# Fitting a minibinder to the RelE toxin

The surface this binder covers spans helices, strands and loops, mixing lysines and arginines with aromatic and aliphatic side chains. It belongs to the addiction module toxin RelE from Nanoarchaeota.

Target sequence: MFTIEYTDKVNKFLDKVKNRDPILYKSIVRKIEQIEESPYRFKPLRYDLKHYRRVHVKEPFVLVYKIDEKNRKIIIIDIDHHDKIYKKRFE

Starting 71-residue minibinder: MDPNENTVEEEDRFEDILDKHGPEVMAEVERRARAAGEKGPITPSQLEFMASYYIYKQILAAKRERLAAAQ

A model of the two together, with the target as the first chain:
Amino acid sequence: MFTIEYTDKVNKFLDKVKNRDPILYKSIVRKIEQIEESPYRFKPLRYDLKHYRRVHVKEPFVLVYKIDEKNRKIIIIDIDHHDKIYKKRFE
Amino acid sequence: MDPNENTVEEEDRFEDILDKHGPEVMAEVERRARAAGEKGPITPSQLEFMASYYIYKQILAAKRERLAAAQ
Repeated sequence: MFTIEYTDKVNKFLDKVKNRDPILYKSIVRKIEQIEESPYRFKPLRYDLKHYRRVHVKEPFVLVYKIDEKNRKIIIIDIDHHDKIYKKRFE
Repeated sequence: MDPNENTVEEEDRFEDILDKHGPEVMAEVERRARAAGEKGPITPSQLEFMASYYIYKQILAAKRERLAAAQ
């Protein structure tokens, strides 16, 4: 059983979106539920991002997460517009 | 059926398409970026994200066409 953890960035984003774009918020919640149910279902990214996984939420947003198997945590790393997220480095 | 969001099964199909056609799509999106004036280096992970988004949009476009045809 994995617990869900959110980065500070994601918590702040979700706080904004909950009221400003409830359709996007519900999409994110559905995807997080899918991840919790089957954490390995979405394939890892490739190359230097191979430890991260991506899933699509309401267009044009992408959710990035990783699995910390040692601590049995799912860490929601970032949620952002596709045009911004592909330029990021996840640390 | 939501025209702006993949189901779990549609995400599976997205991943299958990316596995099979990713390299060709990565080459195409790089060509388009250069034609549009991008001059700096583009890492393989950046190209993969660009290719994956292109594939994802094609899946959504096909879904929207199916929904429109069903009306």

Each design mutates the parent sequence, meaning the best binder so far. All structures and effects come from computer prediction, with nothing measured.

## 1. E11G, E15Q and M50L

Problem: If built, would the E11G, E15Q, M50L design outbind the starting sequence?

Solution: Probably not; it is predicted to fall far short. In the parent, binder E11 lies against target F42, V55 and H56, hydrogen-bonding to H56, while binder E15 and M50 touch target K43 and Y86, respectively. Glycine cannot replace those E11 contacts, but the design has no reliable placement, so blame is uncertain.

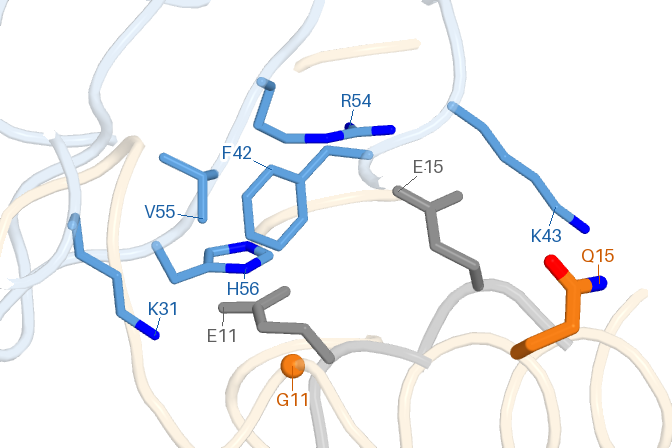
E11G and E15Q overlaid on the parent's pose, with old side chains gray, new ones orange, and target residues including F42, K43 and H56 blue. These views use one predicted model apiece and draw its polar contacts as dashes; the text follows the consensus of the predictions, so the two can differ.

## 2. E11R and S45H

Problem: What is the verdict on E11R with S45H?

Solution: Severely detrimental, the prediction says, with no trustworthy binding arrangement. Arginine reverses the charge at binder position 11, and histidine enlarges a serine that hydrogen-bonds to target D48. Either could hurt.

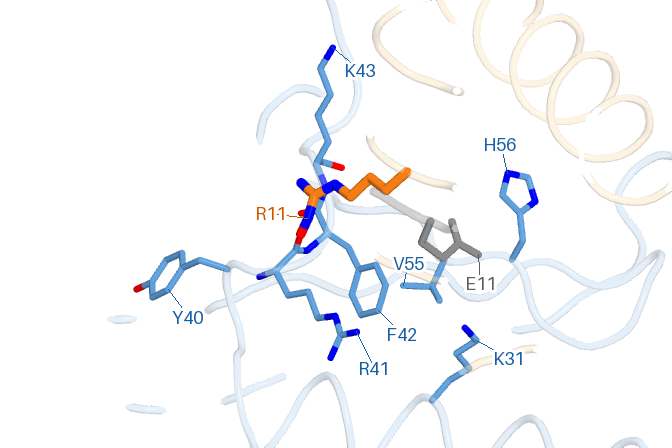
E11R near target K31, F42 and H56.

## 3. E11K and Y53I

Problem: Do E11K and Y53I make a stronger or weaker binder?

Solution: Much weaker, as modelled, and again the docking is uncertain. Besides reversing E11's charge, the design removes a tyrosine that hydrogen-bonds to target E59 and rests on target H82.

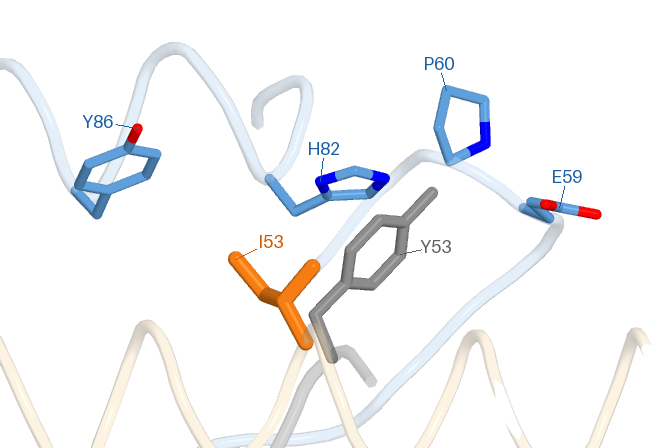
Y53I near target E59, P60 and H82.

## 4. N6L

Problem: Would you call N6L a gain or a loss for binding?

Solution: A predicted gain. This binder loop position keeps its backbone hydrogen bond to target K31, so its own contacts explain little. Salt bridges appear from binder D2 to target R30 and binder E11 to target K31, perhaps because the loop settles differently. N6L joins the parent sequence.

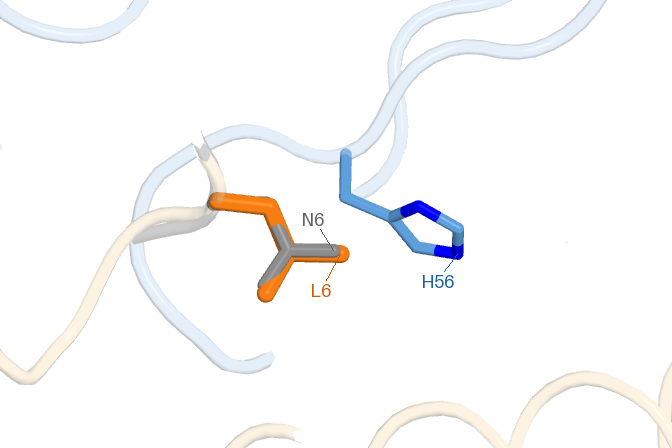
N6L with target H56.

## 5. L6N and D19T

Problem: Is L6N with D19T worth it?

Solution: Probably not; binding is predicted to fall. With asparagine restored, both new salt bridges disappear. Binder D19 also pairs with target R46, which neutral threonine only grazes.

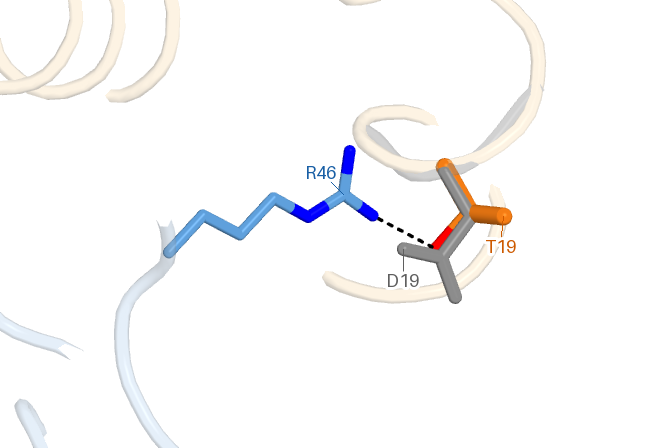
D19T with target R46.

## 6. D19Y

Problem: Would a D19Y design beat the parent sequence?

Solution: Probably not; weaker binding is expected. Tyrosine gives up the salt bridge and scarcely reaches target R46. Binder L18 gains a backbone hydrogen bond to that arginine, but binder E5, V8 and E11 lose contacts. Negative charge seems useful at position 19.

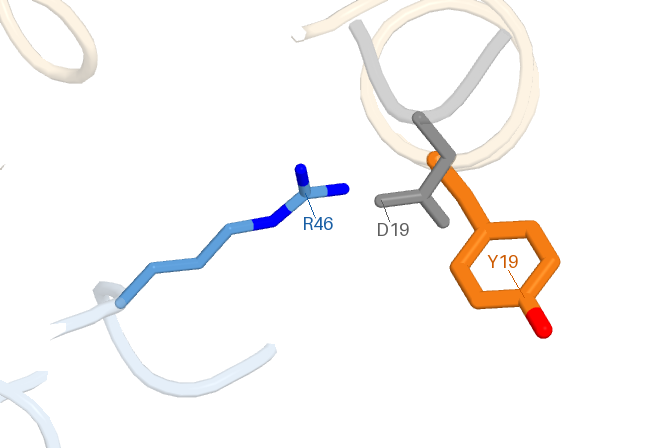
D19Y with target R46.

## 7. E11M and E15D

Problem: What is the verdict on E11M plus E15D?

Solution: Detrimental, by prediction. Methionine still touches target F42 but loses the salt bridge to target K31 and the hydrogen bonds to target H56. Binder D15 adds a salt bridge to target R41, apparently too little compensation.

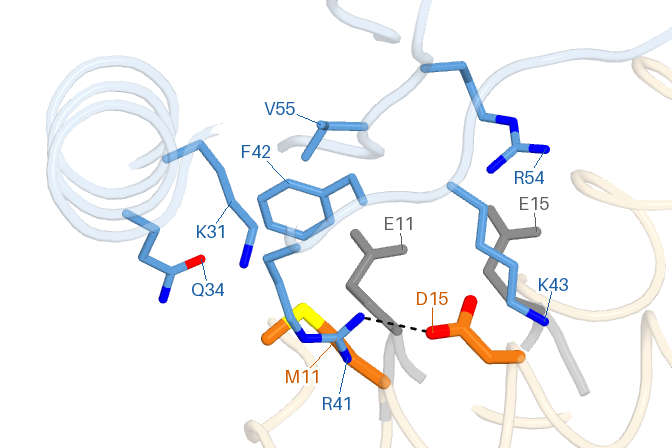
E11M and E15D near target K31, R41 and F42.

## 8. S52E

Problem: Is the S52E design stronger or weaker than its parent?

Solution: Far weaker in the prediction, with no dependable pose. The serine, on the binder's second helix, hydrogen-bonds to target R54. Glutamate looks like a natural partner for arginine, but may be too long for this space.

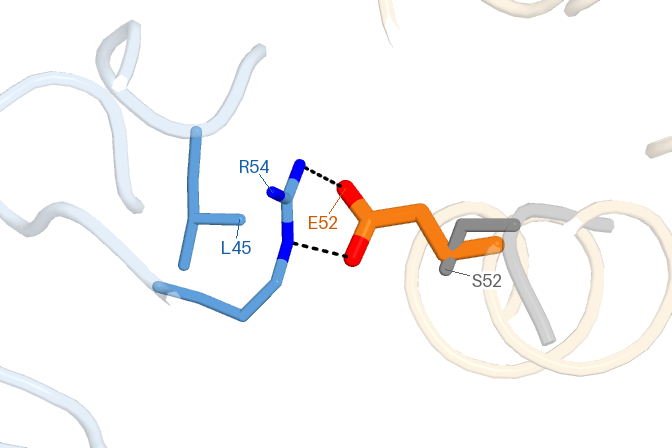
S52E near target L45 and R54.

## 9. V8E and Q46W

Problem: Are V8E and Q46W a gain or a loss?

Solution: Seemingly a loss in computed binding. Binder E8 forms a salt bridge with target R41 but drops valine's contact with target Q34, and the binder's opening loop loses contacts. Binder W46 touches target Y86, as glutamine does. Neither effect is isolated.

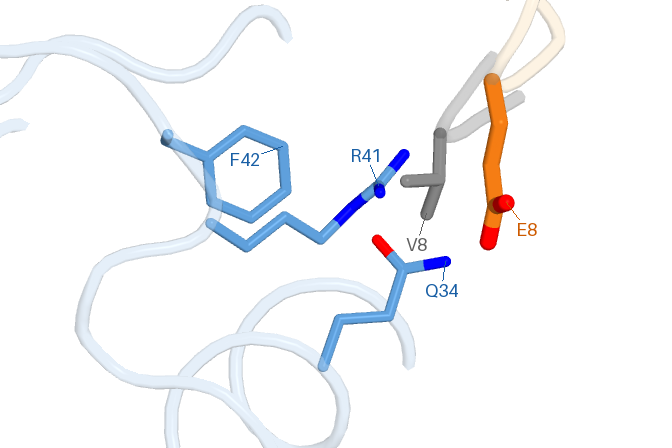
V8E near target Q34, R41 and F42.

## 10. D12L and E48Y

Problem: Are D12L and E48Y worth making?

Solution: Probably, yes; a large gain is predicted. Binder L12 trades a salt bridge with target R41 for packing against target R41 and F42. Binder Y48 gives up bridges to target R46 and R54 and lies along target L45, R46 and Y47. Burying nonpolar surface may outweigh the lost charge pairs. Both mutations carry forward.

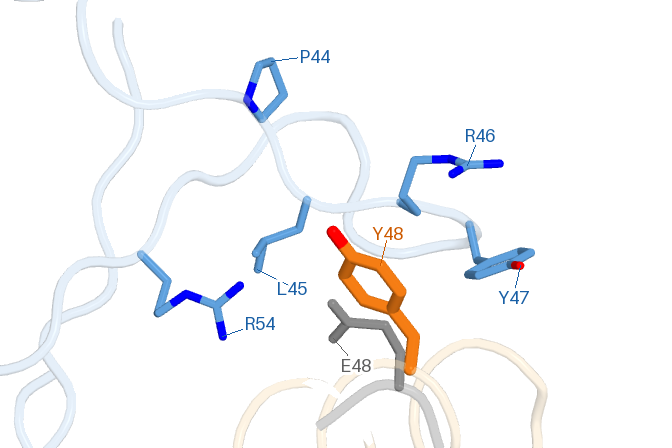
E48Y near target L45, R46, Y47 and R54.

## 11. F14L and Y48E

Problem: Would F14L with Y48E outbind the new parent?

Solution: Probably not; they are predicted to be about even. Binder L14 keeps contact with target H56 but loses target R54, while binder E48 regains its bridge to target R46. This hints that D12L drives the previous gain, unless F14L masks a cost here. The parent stays.

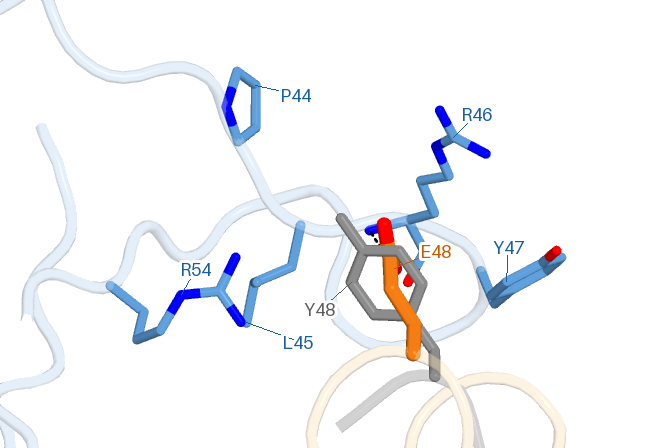
Y48E near target R46 and Y47.

## 12. E11D and E15D

Problem: What is the verdict on E11D with E15D?

Solution: Detrimental to modelled binding. Binder D11 still reaches target K31 and F42 but misses V55 and H56, suggesting that length matters alongside charge. Binder D15 exchanges contact with target F42 for a salt bridge to target R54.

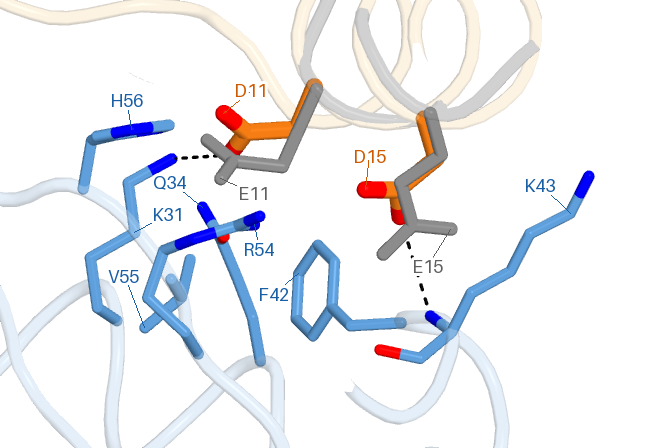
E11D and E15D near target K31, R54 and H56.

## 13. F14L, E15D and K57R

Problem: Do F14L, E15D and K57R strengthen or weaken binding?

Solution: They are predicted to strengthen it. Binder R57 forms a salt bridge with target E59, which lysine only brushes. Binder L14 stays against target H56 and leaves target R54, which now pairs with binder D15. Credit cannot be divided, and all three enter the parent sequence.

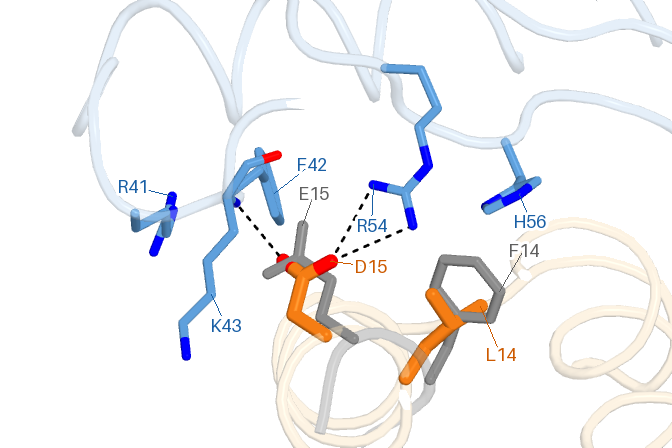
E15D and F14L near target K43, R54 and H56.

## 14. P44K

Problem: Would you count P44K as a gain or a loss?

Solution: Seemingly neither; the prediction is a wash. Lysine leans on target Y47 as proline does, and its charge finds no partner. The parent keeps proline.

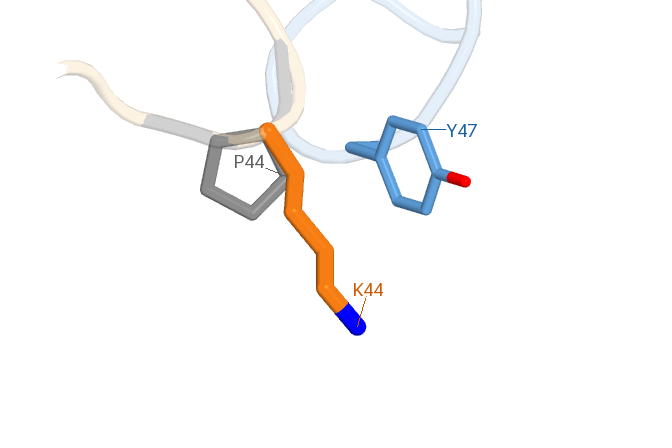
P44K with target Y47.

## 15. Q46V, Y48E and Y53R

Problem: Is combining Q46V, Y48E and Y53R worthwhile?

Solution: Probably not; predicted binding drops sharply. Binder R53 gains a salt bridge to target D83 but loses tyrosine's packing against target H56 and V62, and binder F49 loses target V62 and V64. Binder V46 no longer touches target K87, while binder E48 trades target L45 for a bridge to target R46. Since design 11 tolerates Y48E, the other two are likelier causes.

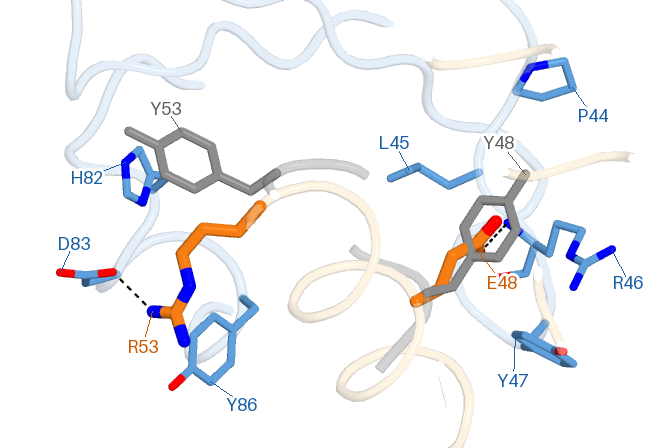
Y48E and Y53R near target R46, H82 and D83.

## 16. E5L, L14F and Y53R

Problem: If built, would the E5L, L14F, Y53R design beat its parent?

Solution: Probably not; it is expected to bind far more weakly. Binder L5 replaces polar bonds to target S27 and R30 with packing. Binder F14 returns to target R54, and binder D15 loses its bridge there. Binder R53 again lacks tyrosine's contacts with target H56 and V62, making it a shared suspect, though never tested alone.

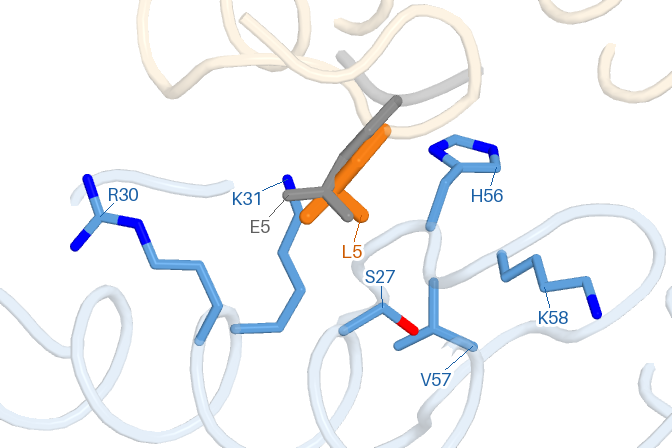
E5L near target S27, R30, K31 and V57.

## What RelE wants from a binder

Design 13 is the best overall, with a confidently modelled interface and far better predicted binding than the start. It carries N6L, D12L, F14L, E15D, E48Y and K57R.

Final sequence: MDPNELTVEEELRLDDILDKHGPEVMAEVERRARAAGEKGPITPSQLYFMASYYIYRQILAAKRERLAAAQ

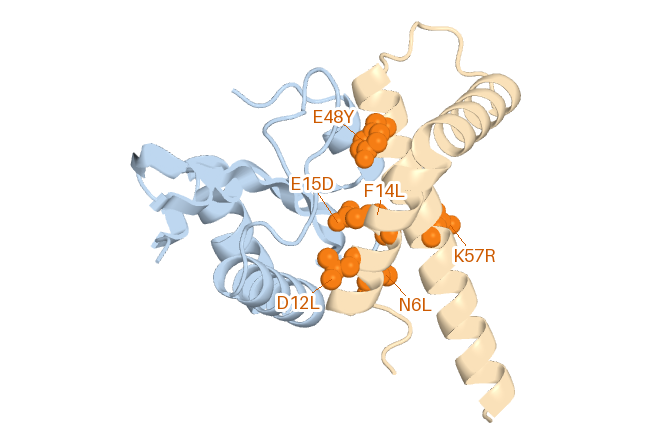
The final complex, with the target pale blue, the binder pale orange and mutated side chains as orange spheres.

On the binder's first helix, the predictions favor glutamate at 11, long enough to reach both target K31 and H56, and aspartate at 19, facing target K43 and R46. They also favor leucine at 6 in the preceding loop and, probably, at 12 against target R41 and F42. Binder L14, D15 and R57 are supported as a group.

On the second helix, they favor a small serine at 52 beside target R54 and, less certainly, tyrosine at 53. Binder F49, never mutated, covers a largely nonpolar patch including target L45, V62, V64 and Y86. Position 48 appears to accept tyrosine or glutamate, and position 44 proline or lysine.

The predictions argue against replacing binder E11, although every such design carries other mutations, and against tyrosine at 19, glutamate at 52 and probably arginine at 53. Even on this charged surface, a new salt bridge may not repay the packing it displaces.